# Mutating an antibody Fv against a Bacillus YopX family protein

The target is a YopX family protein from Bacillus: MREIKFRAWDENSQEMIYEVGITPEGIPYSIPENAEGCDQFNYFLTCHKMQYTGLKDKNGRDIYEGDILEKTSELYTNFGKTPTGKFHTSYIKVIWIDDGWGYEVIENNGRGCVIGHKWKGIDVATKYSVVCGNIYEEPELLKSE

The starting Fv, with each chain numbered sequentially, is: VH: QVQLQESGPGLVKPSETLSLTCTVSGFSMTLFKNHWVRQAPGKGLEWLGVIYTFGIIAYNTPFTSRLTISVDTSKNQFSLKLSSVTAADTAVYYCARTDTTGDYHWGQGTLVTVSS VL: EIVLTQSPDFQSVTPKEKVTITCRASQSVKRYLHWYQQKPDQSPKLLIKHVSTLVSGIPSRFSGSGSGTDFTLTINSLEAEDAATYYCQQDFITPSTFGQGTKLEIK

Predicted structure:
């Protein structure tokens, strides 16, 4: 059973709210601890919704839409047989592509994937990745400077 | 420019219903909250309730049995009815609307006096 | 219900001095804390939204800080026109609530 949950970025308060509900009209809400009915829910009128992908990074942290992952793999020579001690490091943004989760390369260490290239599927990439931010809380990670 | 204007009787007899309407102009957003707030003479601000664009209504606890907030979208108006009033309900009544930027736009207020 | 307690209730202040007003929430309101100025016979005027965001048209001598339960409004060079009553408001948890108010007077 795949867990379905959302977070929302509230543009006005600059707060990330985890595990929000969504009304039939598409409005994110949170439930205060002592709420006695839906009239006491917090409704967020200006939010960016982000879905949980159902996947975790290599440290077990939940991966959401819009997360930025640091993906690291060792470079090899001799037809993949000899580790070099050098690493291919990319920063990738988790996105929805057509009909599934994928990612866009937003930064690299001068090797490997082309910046701006988009890949369908994240299940293999997550095995080499750690969540290091997201597009709202760490927007500076989107810049290639 | 967003403008809110309260209208309704300035004098209401005890045990009757206080009825106010807020008319909004200059507002182009489709997602917002409509509030009623009051201020008794010499006292602080008291939030009465809200109606959201999507139809959820919330009332402050002391008013849940007496207060009705409604909206007339075709006239860009929302209304307050407070039943069974007493002298304690004498106050300046403000309408307000929260826009999507988080700004509160206030009406100028209308004094309602409850007196026989 | 969230109780907001302002301090002080009243302050008499010399022009050009720095004024600090605090607001303490009975439980966390995160950053959903706003500050208002109200002069006699006027509606409340929003000064600062979401703790620290200055509303357009409000002088830069006003600033806000804090988070969670402890919040501060600062006026960094009081002017005569700043004599008013100031309120904090939270709208994180329904019902929305206001602090009891802080009245500032000019000496």
């Amino acid at each position: 059973m795949r867990e379905i949950k959302f977070r929302a970025w509230d543009e006005n308060s600059q707060e990330m709210i985890y595990e929000v509900g969504i009304t039939p009209e598409g409005i994110p809400y949170s439930i205060p601890e002592n709420a006695e009915g839906c009239d006491q829910f917090n409704y967020f009128l200006t939010c960016h919704k982000m879905q949980y992908t159902g996947l975790k990074d290599k440290n077990g942290r939940d991966i959401y839409e819009g997360d930025i992952l640091e993906k690291t793999s060792e470079l090899y020579t001799n037809f993949g047989k000899t580790p070099t001690g050098k690493f291919h490091t990319s920063y990738i943004k988790v996105i929805w592509i057509d009909d599934g989760w994928g990612y866009e390369v937003i930064e690299n260490n001068g090797r490997g994937c082309v910046i701006g290239h988009k890949w369908k599927g994240i299940d293999v990439a997550t095995k080499y990745s750690v969540v290091c931010g997201n597009i709202y809380e760490e927007p500076e990670l989107l810049k290639s400077e | 420019q967003v403008q809110l204007q309260e209208s309704g009787p300035g004098l209401v007899k005890p045990s009757e219903t206080l009825s106010l309407t807020c008319t909004v102009s200059g507002f182009s957003m489709t997602l917002f909250k409509n509030h009623w707030v009051r201020q008794a003479p010499g006292k602080g601000l008291e939030w009465l309730g809200v109606i959201y664009t999507f139809g959820i209504i919330a009332y402050n606890t002391p008013f849940t049995s007496r207060l009705t907030i409604s909206v007339d979208t075709s006239k860009n108006q929302f209304s307050l009815k407070l039943s069974s009033v007493t002298a304690a309900d004498t106050a300046v009544y403000y309408c307000a609307r929260t826009d999507t930027t988080g700004d509160y736009h206030w009406g100028q207020g209308t004094l309602v006096t409850v007196s026989s | 219900e969230i109780v907001l307690t302002q301090s002080p209730d009243f302050q008499s202040v010399t022009p050009k001095e720095k004024v600090t007003i605090t607001c303490r929430a009975s439980q966390s309101v995160k950053r959903y804390l706003h500050w208002y100025q109200q002069k006699p016979d006027q509606s409340p005027k929003l000064l600062i939204k979401h703790v620290s965001t200055l509303v357009s048209g409000i002088p830069s001598r006003f600033s806000g800080s804090g988070s969670g339960t402890d919040f501060t409004l600062t006026i960094n060079s009081l002017e005569a026109e700043d004599a008013a009553t100031y309120y904090c408001q939270q709208d994180f948890i329904t019902p929305s609530t206001f602090g009891q108010g802080t009245k500032l007077e000019i000496k």

All structures and outcomes here are computed predictions, and none has been tested by experiment.

## 1. Heavy-chain I56V

Heavy-chain I56V performs on a par with the starting design in silico, so the start remains the incumbent, the best design so far. Valine, one carbon shorter than isoleucine, still rests against target Tyr43, suggesting that the extra carbon adds little.

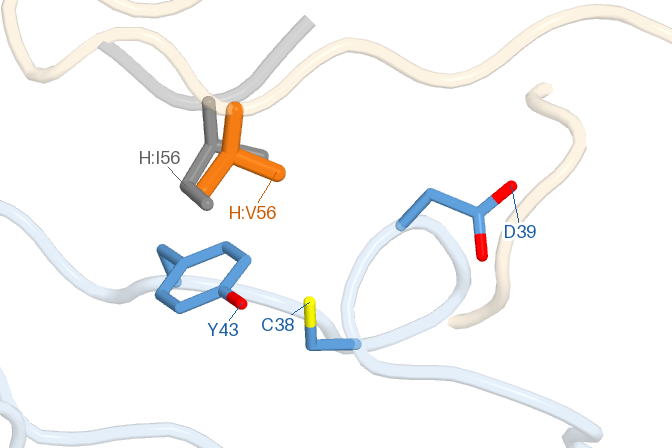
Heavy-chain I56V near target Cys38, Asp39 and Tyr43, with the old side chain gray, the new one orange and target residues blue. Here and below, any dashes link polar atoms that lie close in one sampled model; only those that persist from model to model count as bonds in the text.

## 2. Heavy-chain L31K+F54Y, light-chain Y32H

Combining heavy-chain L31K+F54Y with light-chain Y32H underperforms in silico. In the incumbent, heavy-chain Leu31 and Phe54 together cover target Glu25, Ile27, Tyr43 and Leu45, while light-chain Tyr32 hydrogen-bonds to target Asp10 and Ser13. The variant cannot be placed reliably on the target, and any of its mutations could be responsible.

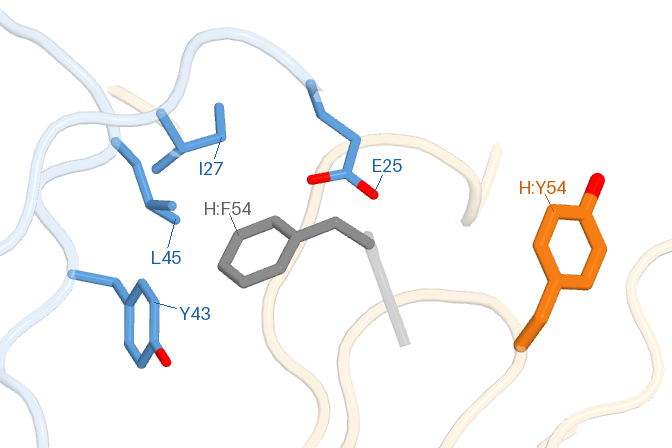
Heavy-chain F54Y, overlaid on the incumbent's pose, with target Glu25, Ile27, Tyr43 and Leu45.

## 3. Heavy-chain F32V+F54V, light-chain I93L

Heavy-chain F32V+F54V with light-chain I93L underperforms the incumbent. Beforehand, heavy-chain Phe32 grazes target Leu45, heavy-chain Phe54 lies against target Glu25, Ile27 and Tyr43, and light-chain Ile93 meets target Pro32. Afterward, no dependable binding mode emerges. Replacing rings with valines may remove useful nonpolar surface, though no mutation is isolated.

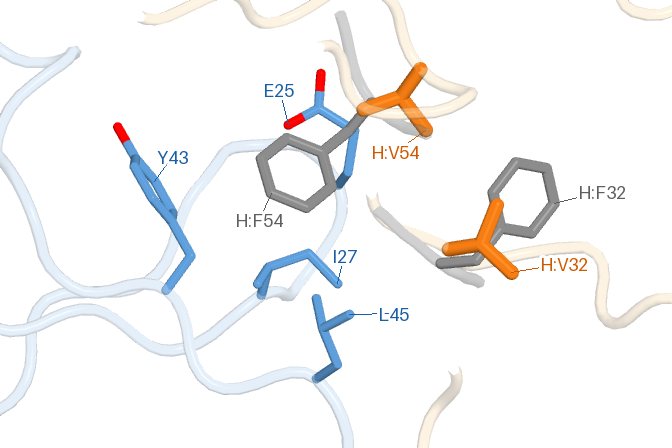
Heavy-chain F32V+F54V, overlaid on the incumbent's pose, with target Glu25, Ile27, Tyr43 and Leu45.

## 4. Heavy-chain Y52N+I56V

With heavy-chain Y52N+I56V, the Fv underperforms by a wide margin. Both original side chains press against target Tyr43, whereas the variant's placement is uncertain. Because I56V alone is neutral, the likelier cause is Y52N, which trades a broad aromatic surface for a small amide.

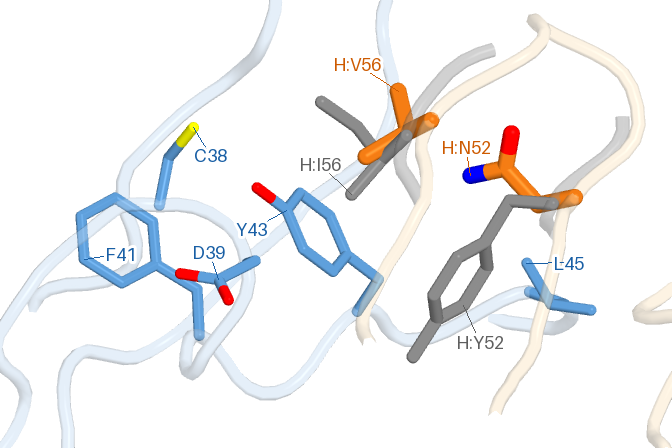
Heavy-chain Y52N+I56V, overlaid on the incumbent's pose, near target Phe41, Tyr43 and Leu45.

## 5. Light-chain F92H+I93T

The light-chain pair F92H+I93T underperforms in silico. In the incumbent, the backbone of light-chain Phe92 hydrogen-bonds to target Asn42, and neighboring Ile93 leans on target Pro32. More polar side chains may suit this spot poorly, but the variant's geometry is too uncertain to tell.

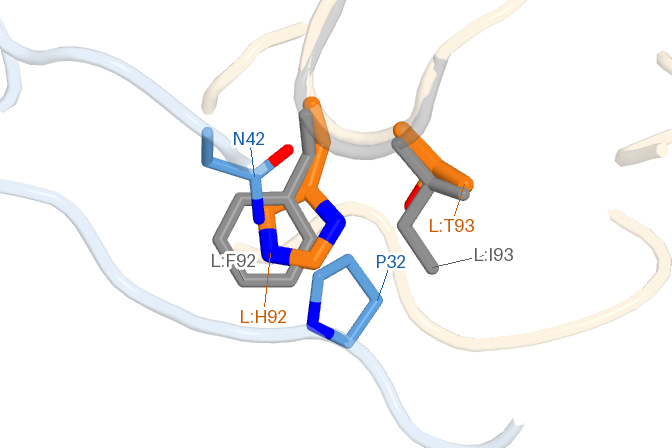
Light-chain F92H+I93T with target Pro32 and Asn42.

## 6. Light-chain Y32T

On its own, light-chain Y32T underperforms, leaving the start as incumbent. The tyrosine hydrogen-bonds to target Asp10 and Ser13 and also contacts target Phe44. With threonine, the Fv finds no convincing placement. Threonine keeps a hydroxyl but is probably too short to reach the same partners.

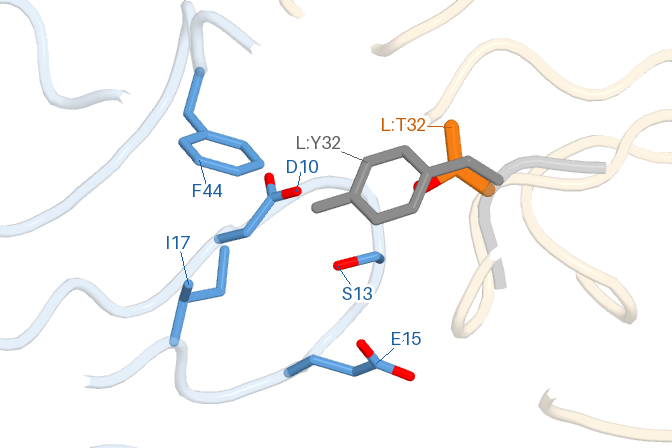
Light-chain Y32T with target Asp10, Ser13 and Phe44.

## 7. Heavy-chain T101S, light-chain T94N

Heavy-chain T101S with light-chain T94N outperforms the incumbent in silico, and both mutations are carried forward. Light-chain Asn94 preserves threonine's contact with target Gln40 and adds a hydrogen bond to the backbone of target Phe41. Heavy-chain position 101 only brushes target Asn12 either way. The longer reach of the amide plausibly helps, although the two effects are not separated.

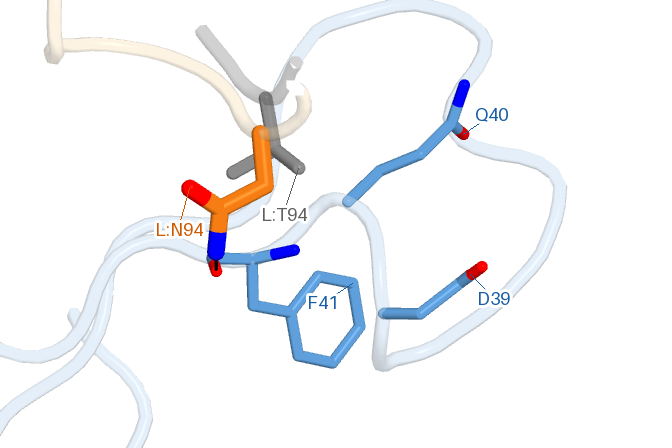
Light-chain T94N with target Asp39, Gln40 and Phe41.

## 8. Heavy-chain T100P+S101L, light-chain R31K

Adding heavy-chain T100P+S101L and light-chain R31K yields a design that outperforms the incumbent and replaces it. Heavy-chain Pro100 loses threonine's packing against target Thr46 but retains the backbone hydrogen bonds to target Asn12 and Thr46, and its ring may stiffen the loop. Heavy-chain Leu101 remains peripheral.

In the light chain, Arg31 bonds to the backbone of target Ser13, whereas Lys31 bonds through its own backbone to target Glu15. Elsewhere, light-chain Lys30 gains contact with target Ile17, and heavy-chain Phe54 loses target Leu45. No single mutation can take the credit.

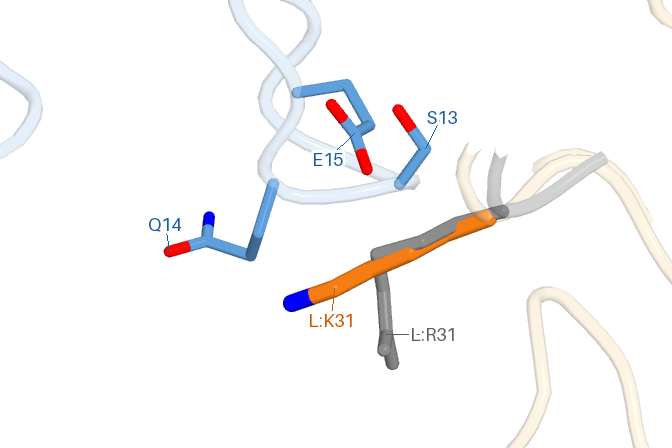
Light-chain R31K with target Ser13, Gln14 and Glu15.

## 9. Light-chain Y32T

Applied to the new incumbent, light-chain Y32T underperforms in silico. Tyrosine's hydrogen bonds to target Asp10 and Ser13 vanish, as does its packing against target Glu15, Ile17 and Phe44, and threonine makes no lasting contact. The heavy chain gains some packing, but its Lys33 and Tyr52 lose hydrogen bonds to target Tyr43 and Asn42, respectively. Light-chain Tyr32 may therefore help seat the whole Fv.

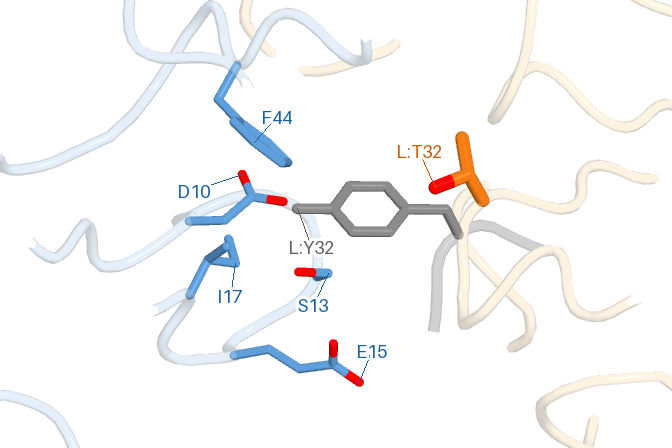
Light-chain Y32T with target Asp10, Ser13, Glu15, Ile17 and Phe44.

## 10. Heavy-chain M29E

Heavy-chain M29E greatly outperforms the incumbent in silico and is kept. Neither methionine nor glutamate holds a persistent contact with the target. In the light chain, Lys30 gains a salt bridge to target Glu19, while Lys31 and Phe92 lose their backbone hydrogen bonds to target Glu15 and Asn42. The effect is presumably indirect, and these contacts do not explain its size.

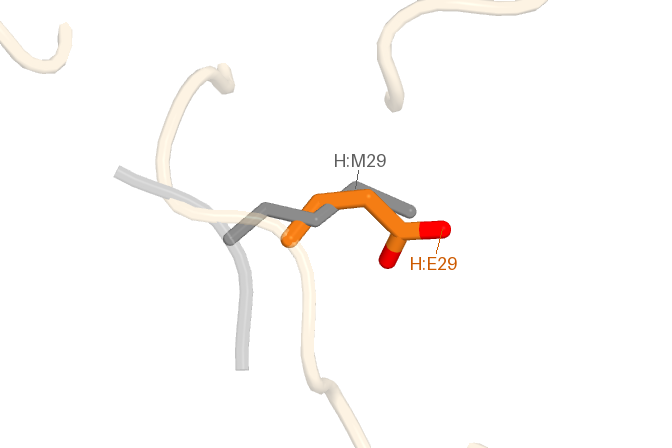
Heavy-chain M29E, with no target residue near enough to draw.

## 11. Heavy-chain F54I

The heavy-chain F54I variant underperforms. Isoleucine keeps the contact with target Ile27 but exchanges target Tyr43 for Leu45. Heavy-chain Tyr52 also gains target Leu45, while heavy-chain Leu31 and Lys33 lose it, and the lysine's hydrogen bond to target Asn42 disappears. Phenylalanine's flat shape, beyond its hydrophobicity, seems to keep this patch in order.

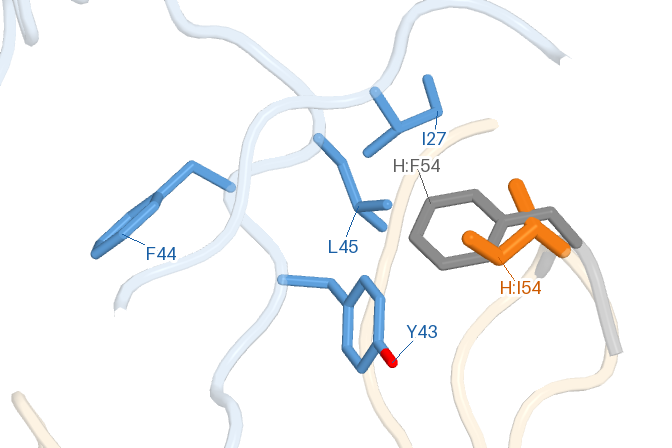
Heavy-chain F54I with target Ile27, Tyr43, Phe44 and Leu45.

## 12. Heavy-chain A58M+T98Y, light-chain D91H

Heavy-chain A58M+T98Y with light-chain D91H underperforms severely. In the incumbent, heavy-chain Ala58 and Thr98 skim target Asp39 and Leu45, respectively, and the backbone of light-chain Asp91 hydrogen-bonds to target Asn42. Every replacement is larger, so crowding is possible, but the variant yields no trustworthy complex to inspect.

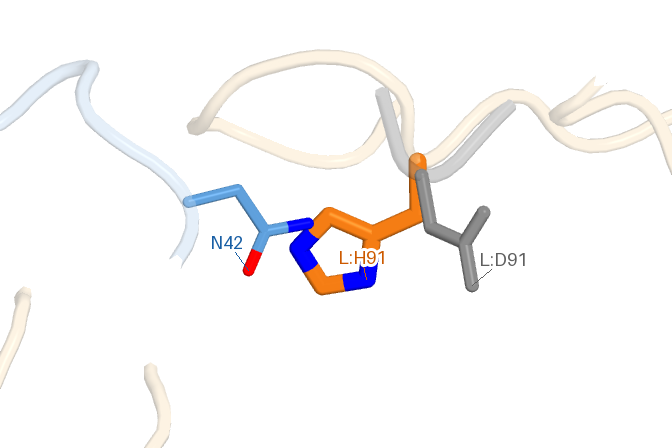
Light-chain D91H, overlaid on the incumbent's pose, with target Asn42.

## 13. Heavy-chain L31D

Carrying heavy-chain L31D, the Fv greatly underperforms in silico. The original leucine nestles against target Leu45, while the aspartate variant has no well-defined position on the target. A short, charged side chain is probably a poor partner for this nonpolar surface, which also fits the result with lysine in step 2.

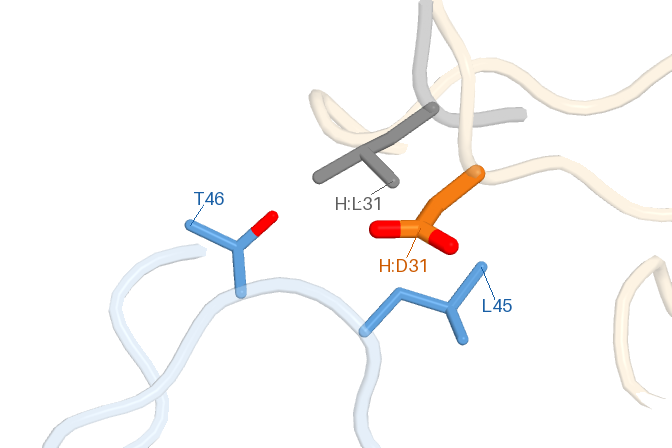
Heavy-chain L31D with target Leu45 and Thr46.

## 14. Light-chain K31H

Light-chain K31H underperforms, and the incumbent stands. Lysine makes only glancing contact with target Ser13, Gln14 and Glu15, whereas histidine packs against that glutamate and hydrogen-bonds to it through both backbone and side chain. However, the salt bridge from light-chain Lys30 to target Glu19 is lost, which may outweigh the local gain.

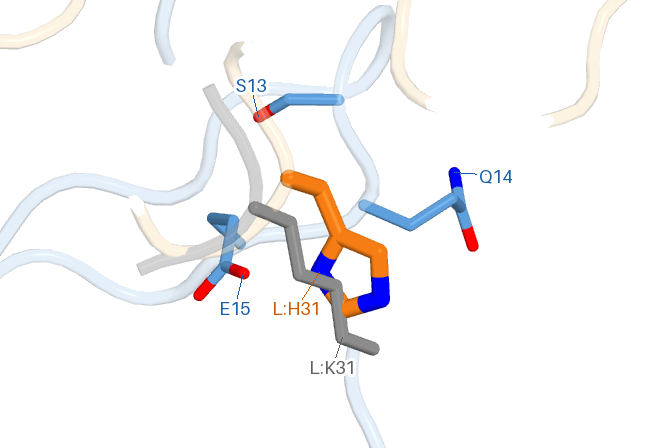
Light-chain K31H with target Ser13, Gln14 and Glu15.

## What the predictions favor

The best design comes from step 10 and far outperforms the start in silico, with a confidently modelled interface. Relative to the start, it carries heavy-chain M29E+T100P+T101L and light-chain R31K+T94N.

Its sequence is: VH: QVQLQESGPGLVKPSETLSLTCTVSGFSETLFKNHWVRQAPGKGLEWLGVIYTFGIIAYNTPFTSRLTISVDTSKNQFSLKLSSVTAADTAVYYCARTDPLGDYHWGQGTLVTVSS VL: EIVLTQSPDFQSVTPKEKVTITCRASQSVKKYLHWYQQKPDQSPKLLIKHVSTLVSGIPSRFSGSGSGTDFTLTINSLEAEDAATYYCQQDFINPSTFGQGTKLEIK

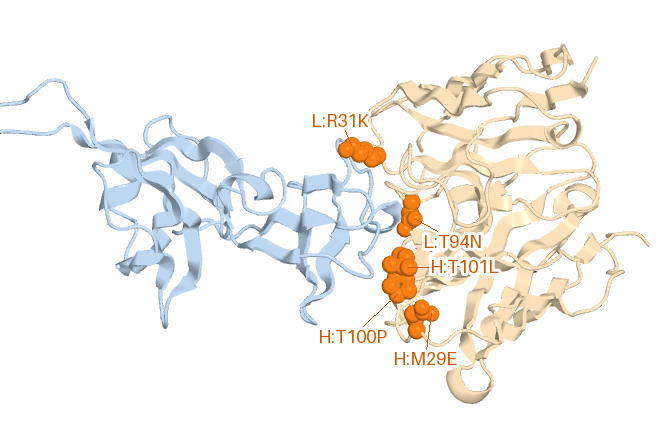
The final complex, with the target pale blue, the binder pale orange and side chains that differ from the start as orange spheres.

In the heavy chain, the predictions favor nonpolar and aromatic cover for target Ile27, Tyr43 and Leu45: leucine at 31, tyrosine at 52, phenylalanine at 54, and isoleucine or valine at 56. Heavy-chain Lys33 and Tyr52 add hydrogen bonds to target Asn42 and the backbone of target Tyr43, while the backbone of heavy-chain Pro100 engages target Asn12. Glutamate is preferred to methionine at heavy-chain 29, despite lying outside the contact surface.

In the light chain, they favor Tyr32 for reaching target Asp10 and Ser13, a positive Lys30 paired with target Glu19, and probably an amide at 94 for the backbone of target Phe41.

They disfavor a charge at heavy-chain 31 and smaller replacements for the rings at heavy-chain 52 and 54 or light-chain 32. They also caution against mutations that gain local contacts at the expense of a neighbor's.